Target, the molybdopterin synthase sulfur carrier subunit from Ovalentaria: MCGSLGVRGAAPDERSVWWFFMTAQVLVLYFAKSAELTGRKEEELPDVPTPISSGDLWRLLLRRHPRLSALQHHVVLAVRQQYVAVGDQVVTLADGDEVAVVPPLSGG

Starting binder, a nanobody (VHH): QLQLVESGGGLVQAGGSLRLSCTASGSTIRMGWFRQGPGKEREFVAYINTGSGETYYADSVKGRFTISRDNAKNTLYLQMNSLKSEDTAVYYCAAITLYDPYRPVWGKGTRVTVSS

Structure prediction before any mutation:
Amino acid sequence: MCGSLGVRGAAPDERSVWWFFMTAQVLVLYFAKSAELTGRKEEELPDVPTPISSGDLWRLLLRRHPRLSALQHHVVLAVRQQYVAVGDQVVTLADGDEVAVVPPLSGG
Amino acid sequence: QLQLVESGGGLVQAGGSLRLSCTASGSTIRMGWFRQGPGKEREFVAYINTGSGETYYADSVKGRFTISRDNAKNTLYLQMNSLKSEDTAVYYCAAITLYDPYRPVWGKGTRVTVSS
Repeated sequence: MCGSLGVRGAAPDERSVWWFFMTAQVLVLYFAKSAELTGRKEEELPDVPTPISSGDLWRLLLRRHPRLSALQHHVVLAVRQQYVAVGDQVVTLADGDEVAVVPPLSGG
Repeated sequence: QLQLVESGGGLVQAGGSLRLSCTASGSTIRMGWFRQGPGKEREFVAYINTGSGETYYADSVKGRFTISRDNAKNTLYLQMNSLKSEDTAVYYCAAITLYDPYRPVWGKGTRVTVSS
């Protein structure tokens, strides 16, 4: 159920409102410069909408940590250890999934 | 605060077509259509993920309805073809934003009446 109108998803099929409101709890891992910019190595996000584009997932992280904008256009994400370019690729998340922020390696 | 403004509802004969529009005042990550028929609970119709363009439909409308979005106009569309009397409902636009992904924003709705 969502909204103030008392609407409930009574059926387990795709007609229920829960399809629109699906979320997952994810563990975000920050590597290298992203750990420096956020001040942490990891962060649990309790309710990430799923499915979600990789670009929107990145925008959620930017909203929480605006300094990550320094990595804009240079970062890739890794979801369950699979690299995902930030863009329009669909990411399906489940509870406990890991999302890594992987900035580019500098020459050292 | 995100606002959603629907339009395009009206009276149409069975077998006919209508196109609904919903203009959003700001960024969204997901937009969709729901409907509530007389004496029924609000039900899902279709949604689109704004960033990916991927779409999902309720079984009852697959093949007849098409959801789409014009990114330049920040406008969501629902093309409804082969309309049936059971499609009669108030159609609501809904959106999920980065600001509060737990709580959707709803439009006020637009009425569609399908006569035989």

The site on the target combines helices and loops. The helices supply hydrophobic Val17, Phe20, Phe21 and Leu60 and charged Asp56, Arg59, Arg63 and Arg64, while the loops supply Asp47, Pro49, Pro51, Ile52, Ser53, Asp88 and Val90. Numbering runs sequentially along each chain and follows no antibody scheme.

All structures and binding outcomes here are computed, with no measurements behind them. Each mutant is built on and compared with the reference, the best design so far, which at first is the starting nanobody.

What happens with p.Glu54Tyr, which puts an aromatic ring in the binder's CDR2 loop?

Prediction: Computed binding goes down. Glu54 rests against target Val90, whereas the tyrosine mutant cannot be placed on the target with confidence. A ring may look like a natural partner for valine, and without a reliable structure the cause of the loss remains unclear.

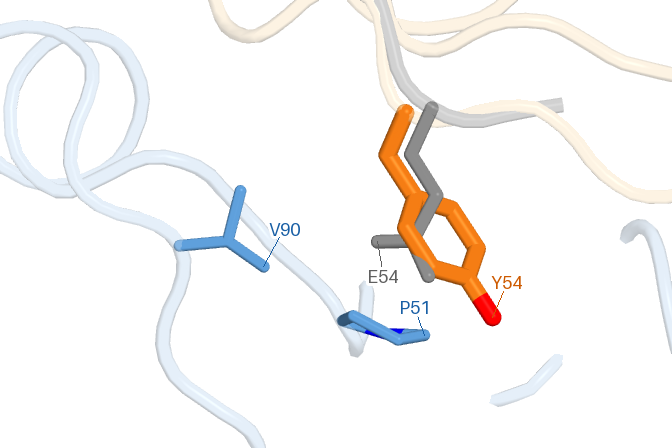
The p.Glu54Tyr substitution near target Pro51 and Val90, with the old side chain in gray, the new one in orange and target residues in blue. Dashes in these pictures mark polar contacts in a single prediction; the text goes by what most predictions agree on, which may be fewer bonds.

How does the binder respond to p.Arg30Leu, which trades a charge for a hydrophobic side chain in CDR1?

Prediction: The substitution is expected to hurt badly. Arg30 lies against target Phe20 and hydrogen-bonds to the backbone of target Phe20, Thr50 and Pro51. Leucine yields no dependable binding arrangement, perhaps because it keeps bulk beside those polar backbone groups while being unable to bond with them.

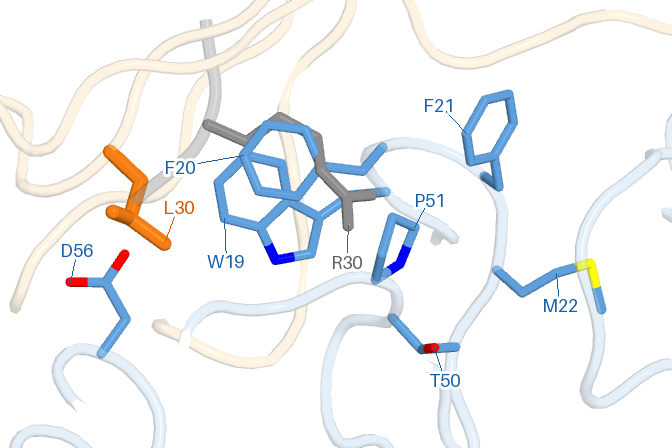
The p.Arg30Leu substitution among target residues including Phe20, Thr50 and Pro51.

Does p.Ser52Asn, a modest enlargement of a polar CDR2 residue, make a difference?

Prediction: Computed binding is essentially unchanged, and the reference stays. Ser52 only grazes target Ser53, Asp88 and Val90. Asparagine settles against Val90, but binder Glu54 loses its own contact with that valine, so the gain and loss may cancel.

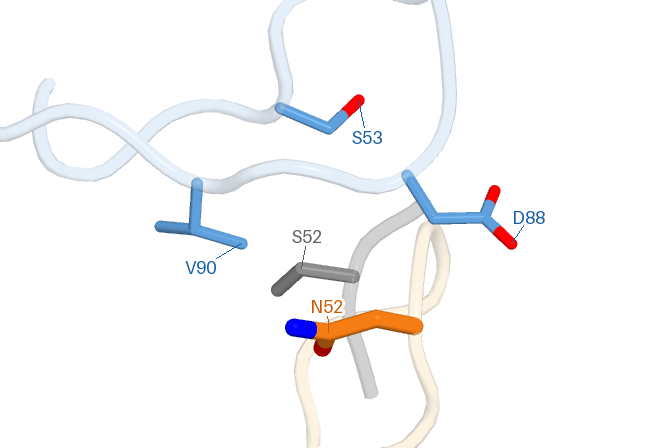
The p.Ser52Asn substitution beside target Ser53, Asp88 and Val90.

What about p.Asn49Leu, which replaces an amide in CDR2 with a hydrocarbon of similar size?

Prediction: The predicted effect is positive, and this mutant becomes the reference. Asn49 hardly reaches target Pro51, while leucine packs against both Pro51 and Val90. The proline ring and the valine offer a nonpolar surface, which probably suits leucine better than an amide that needs hydrogen-bond partners.

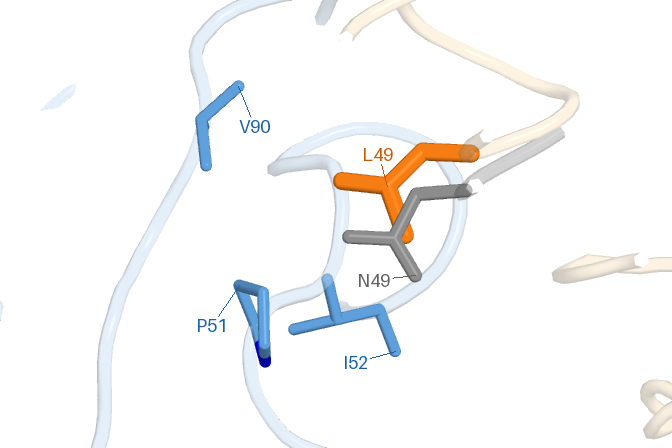
The p.Asn49Leu substitution with target Pro51, Ile52 and Val90.

What follows when p.Ile29Lys brings a positive charge into CDR1?

Prediction: This mutant is expected to be a much weaker binder. Ile29 sits against target Pro49 and Asp56, and with lysine no convincing complex emerges. Although lysine could in principle pair with the aspartate, the position appears to depend on compact, nonpolar packing.

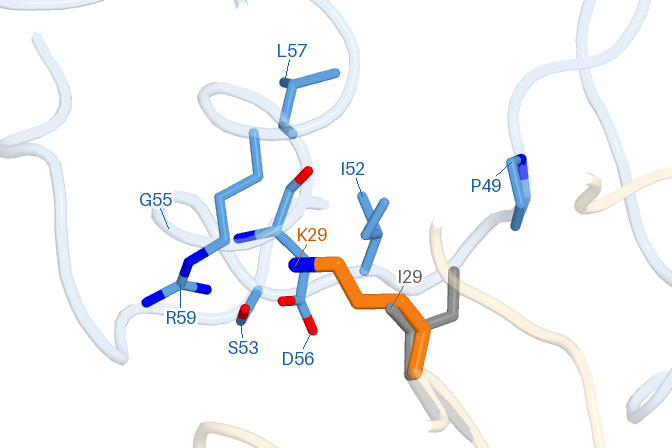
The p.Ile29Lys mutant laid onto the reference pose, near target Pro49, Ile52, Asp56 and Arg59.

How does p.Ala94Phe, a large increase in size at the base of CDR3, fare?

Prediction: It is disfavored by the calculation. Ala94 touches target Phe20, but phenylalanine finds no stable contact with the target. Binder Ile96 also loses Phe20, while binder Phe44 picks it up. The added ring seems to disturb the packing around a target side chain that alanine leaves room for.

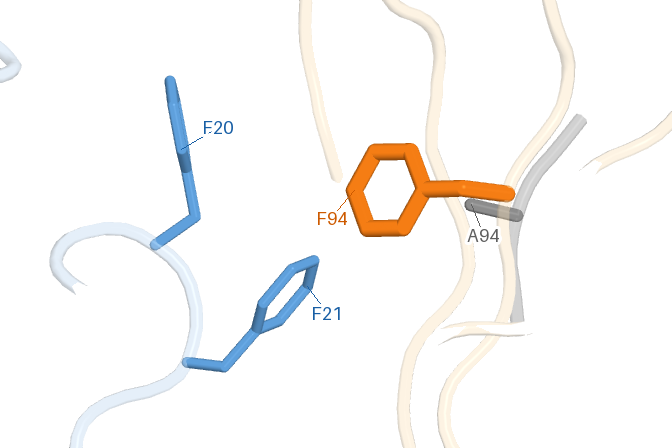
The p.Ala94Phe substitution next to target Phe20 and Phe21.

What does p.Tyr47Ile do to the framework surface just before CDR2?

Prediction: The predicted effect is negative. Isoleucine meets target Trp19 and Phe20, as tyrosine does, but its neighbors rearrange. Target Val17 passes from binder Phe34 to Phe44, binder Tyr56 moves from target Pro51 to Trp19, and binder Glu54 leaves target Val90. The broad tyrosine ring may support this aromatic patch better than a branched chain can.

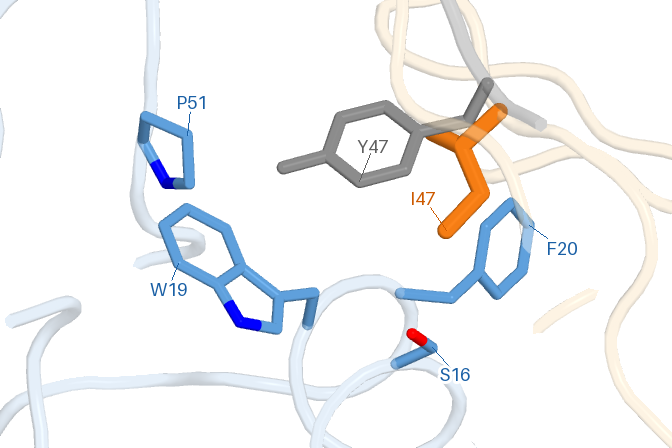
The p.Tyr47Ile substitution with target Ser16, Trp19, Phe20 and Pro51.

Which way does p.Ile96Trp, an aliphatic-to-aromatic exchange in CDR3, move the design?

Prediction: Computed binding goes down sharply. Ile96 leans on target Phe20, and the tryptophan mutant has no trustworthy placement. The likely problem is size, since a large, rigid indole cannot easily occupy a space shaped around isoleucine.

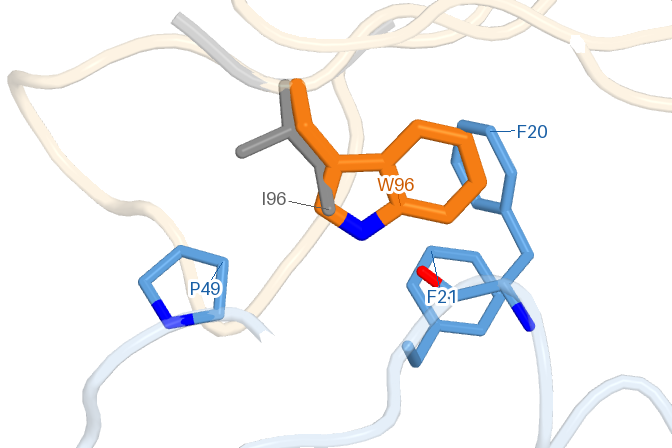
The p.Ile96Trp mutant laid onto the reference pose, beside target Phe20, Phe21 and Pro49.

What comes of p.Gly51Phe, which gives a CDR2 glycine a bulky side chain?

Prediction: The predicted effect is about neutral, so glycine is kept. Gly51 only skims target Ser53, Asp56 and Asp88, whereas phenylalanine lies across target Ser53, Gly55, Gly87 and Asp88. That surface is largely polar groups and backbone, so covering it with a hydrophobic ring may earn little.

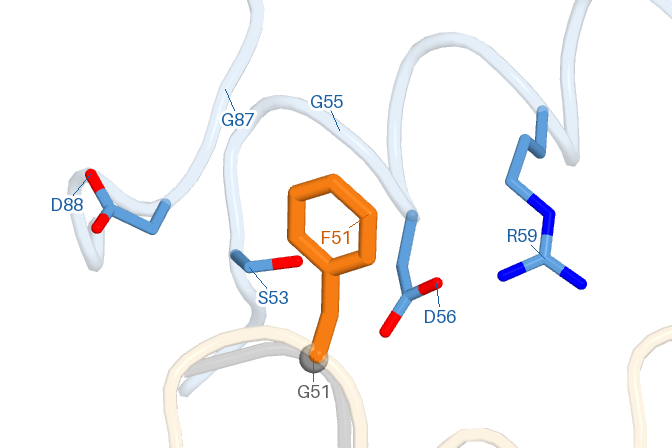
The p.Gly51Phe substitution near target Ser53, Gly55, Gly87 and Asp88.

How does the design respond when p.Tyr99Glu adds an acid to CDR3?

Prediction: The mutant is expected to be a stronger binder and takes over as the reference. Both tyrosine and glutamate pack against target Arg63, so the contacts alone do not explain the gain. A negative charge plausibly complements the target helix bearing Arg59, Arg63 and Arg64, although Glu99 shows no salt bridge.

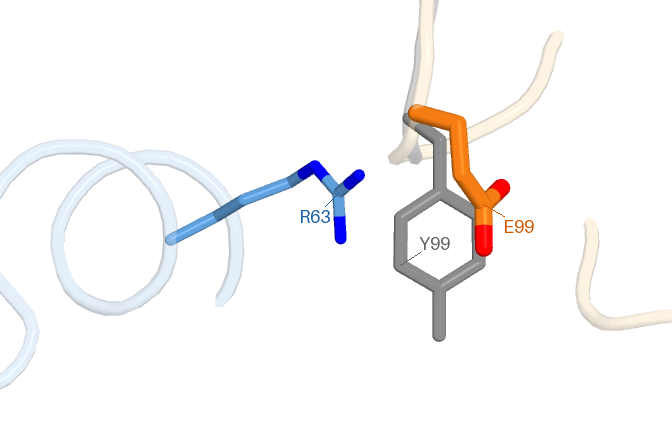
The p.Tyr99Glu substitution beside target Arg63.

What results from p.Glu99Asp + p.Pro104Val, which shortens that acid and replaces a proline later in CDR3?

Prediction: The pair is expected to hurt. Asp99 forms a salt bridge with target Arg63 where glutamate simply packs, and Val104 reaches target Phe20 as well as the Phe21 that proline touches. These apparent gains do not account for the outcome. Losing proline's rigidity could be costly, but neither substitution is tested alone.

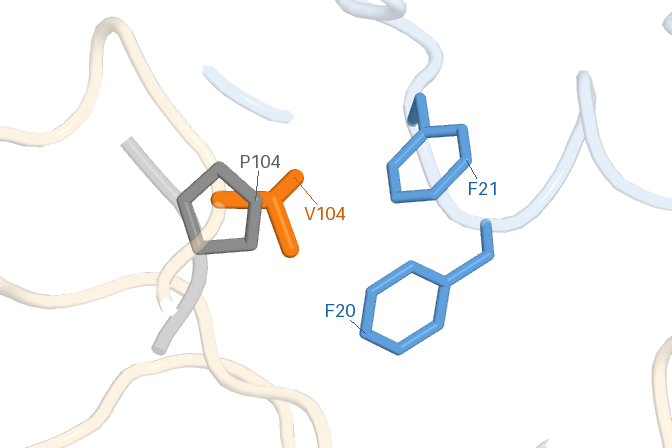
The p.Pro104Val substitution with target Phe20 and Phe21.

What happens when p.Arg30Gly + p.Tyr102Pro removes a CDR1 side chain and puts a proline in CDR3?

Prediction: Computed binding goes up markedly, and both substitutions pass into the reference. Gly30 makes no lasting contact, giving up the arginine's hydrogen bonds to the target backbone. Pro102 packs against target Pro49 and Leu60, where tyrosine touches target Asp47.

The nanobody also shifts on the site. Target Pro49 gains binder Ile96 and loses binder Pro101, the backbone of binder Leu98 hydrogen-bonds to target Arg63, and binder Asp100 meets target Arg64. Removing the bulk at position 30, which leucine does not do, may permit a new fit that proline supports, but the credit cannot be divided between them.

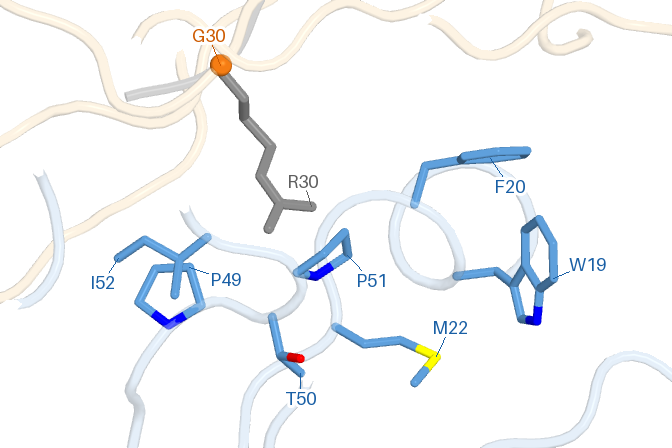
The p.Arg30Gly substitution among target residues including Phe20, Pro49, Thr50 and Pro51.

How does p.Leu98Asp + p.Pro104Leu, another double change in CDR3, compare?

Prediction: It is strongly disfavored by the calculation. Leu98 lies against target Arg59 and Leu60. Aspartate exchanges that packing for salt bridges to target Arg59 and Arg63, keeping the backbone hydrogen bond. Leu104 reaches target Leu5 and Phe21, where proline now has no persistent contact, and binder Ile29 loses target Pro49. The salt bridges may not repay the lost nonpolar packing, though either substitution could be responsible.

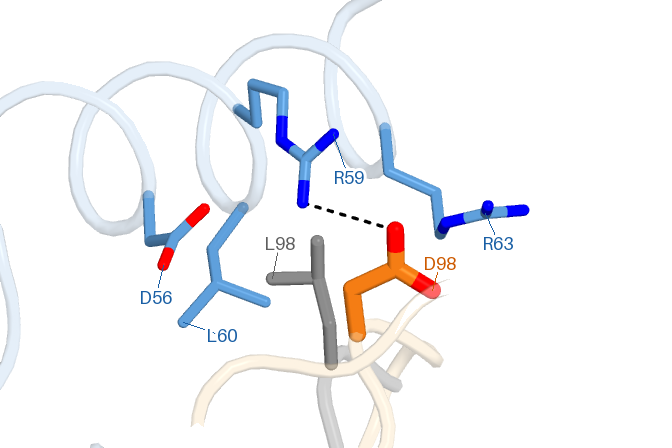
The p.Leu98Asp substitution with target Asp56, Arg59, Leu60 and Arg63.

What does the single substitution p.Leu98Tyr do at the same CDR3 position?

Prediction: A weaker binder is expected. Tyrosine packs against and hydrogen-bonds to target Asp56 and Arg59, retaining the backbone bond to Arg63 but losing Leu60. Binder Ile29 and Asp100 part from target Pro49 and Arg64, respectively. Target Glu14 meets binder Phe44 and comes close to the like-charged binder Asp59. The larger ring seems to unsettle the wider interface.

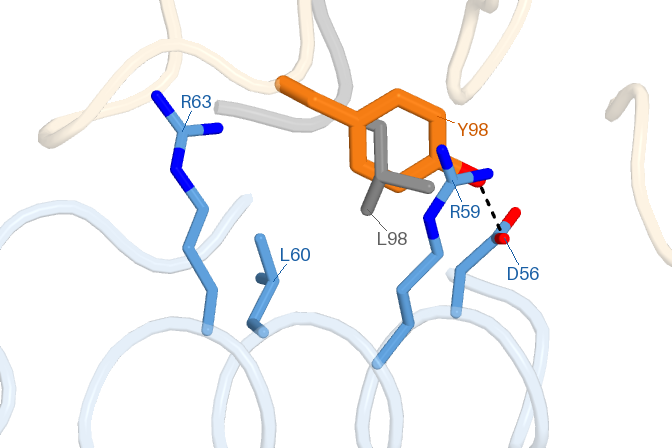
The p.Leu98Tyr substitution beside target Asp56, Arg59, Leu60 and Arg63.

And p.Leu98Gln, with its flexible, uncharged amide?

Prediction: The predicted effect is strongly negative. Glutamine hydrogen-bonds to target Asp56 and preserves the backbone bond to Arg63, but the packing against Arg59 and Leu60 disappears. Binder Ile29 again loses target Pro49, and binder Asp100 loses target Arg64. A polar bond appears to be a poor exchange for leucine's hydrophobic fit.

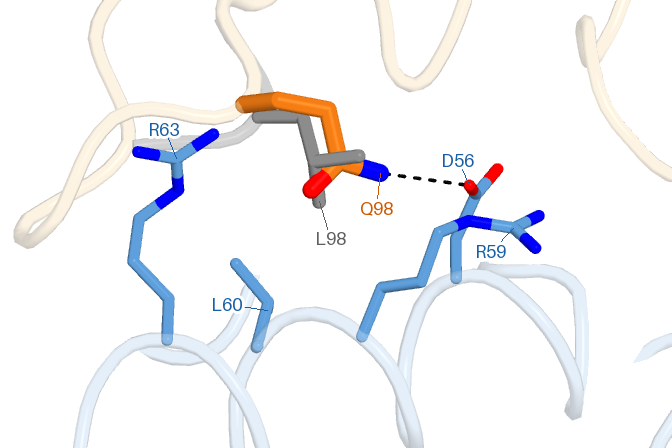
The p.Leu98Gln substitution near target Asp56, Arg59, Leu60 and Arg63.

Back in CDR2, what is the effect of p.Gly51Pro?

Prediction: Computed binding goes down steeply. Proline, like glycine, only brushes target Ser53, Asp56 and Asp88, so the contacts offer no explanation. Since phenylalanine is tolerated here in an earlier reference, the cause may be proline's constrained backbone more than its size.

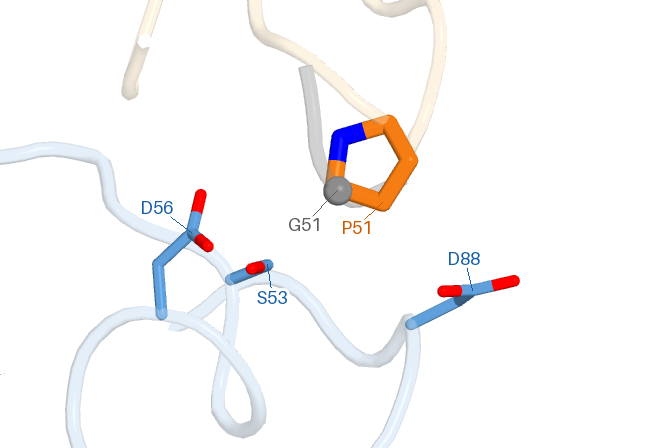
The p.Gly51Pro substitution with target Ser53, Asp56 and Asp88.

Does it matter if p.Leu98Ile swaps the CDR3 leucine for its isomer?

Prediction: The swap is expected to hurt. Isoleucine keeps the packing against target Arg59 and Leu60 and the backbone bond to Arg63. It also touches target Asp56, and binder Ser27 gains a hydrogen bond to target Arg59. Nothing in these contacts explains a loss, although branching closer to the backbone may fit less comfortably.

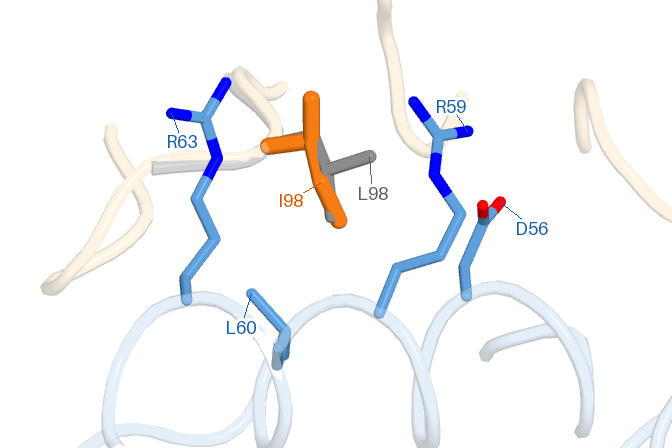
The p.Leu98Ile substitution next to target Asp56, Arg59, Leu60 and Arg63.

How does p.Leu98His, which places a small polar ring there, turn out?

Prediction: The calculation disfavors it. Histidine retains leucine's contacts and adds packing and a hydrogen bond with target Asp56, while binder Ser27 bonds to target Arg59. The contacts again leave the result unexplained, but partly burying a polar ring may cost more than the new bonds return.

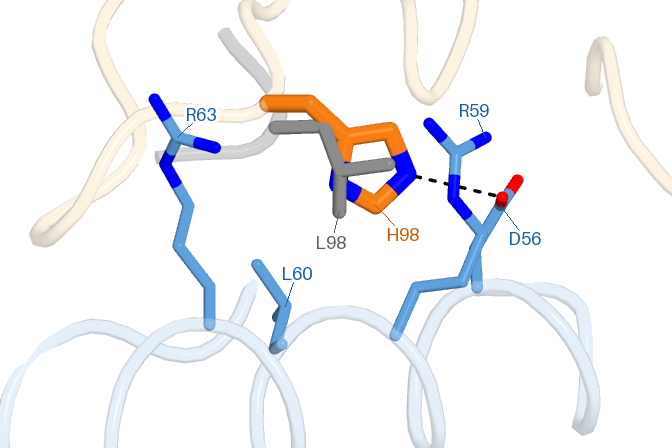
The p.Leu98His substitution among target Asp56, Arg59, Leu60 and Arg63.

The best design overall carries p.Arg30Gly + p.Asn49Leu + p.Tyr99Glu + p.Tyr102Pro. It is expected to be a much stronger binder than the starting nanobody, and its interface is modelled with confidence.

Final sequence: QLQLVESGGGLVQAGGSLRLSCTASGSTIGMGWFRQGPGKEREFVAYILTGSGETYYADSVKGRFTISRDNAKNTLYLQMNSLKSEDTAVYYCAAITLEDPPRPVWGKGTRVTVSS

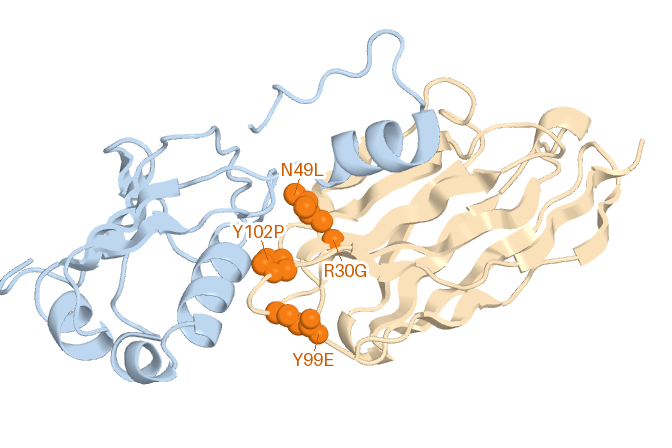
The whole final complex, with the target in pale blue, the binder in pale orange and the side chains that differ from the start as orange spheres.

For this target, the predictions favor an interface carried by closely fitted nonpolar side chains. Binder Ile29 covers target Pro49, Ile52, Asp56 and Leu60, and binder Leu49 covers target Pro51, Ile52 and Val90. Binder Phe34 meets target Val17 and Phe21, while binder Ile96 spans target Phe21 and Pro49. At binder position 98, leucine outranks every alternative tried, packing against target Arg59 and Leu60 while its backbone bonds to Arg63. Binder Gly30 and Pro102 are favored as a pair.

Around this core, the predictions favor acids facing the target's arginines, with binder Glu99 near Arg63 and binder Asp100 in a salt bridge with Arg64. They also support keeping the binder's aromatic Tyr47, and its Glu54 against target Val90. The binder changes to avoid are large rings at 94 and 96, lysine at 29, leucine at 30, proline at 51 and polar replacements at 98. Extra hydrogen bonds or salt bridges do not by themselves signal better computed binding, especially where they displace hydrophobic packing.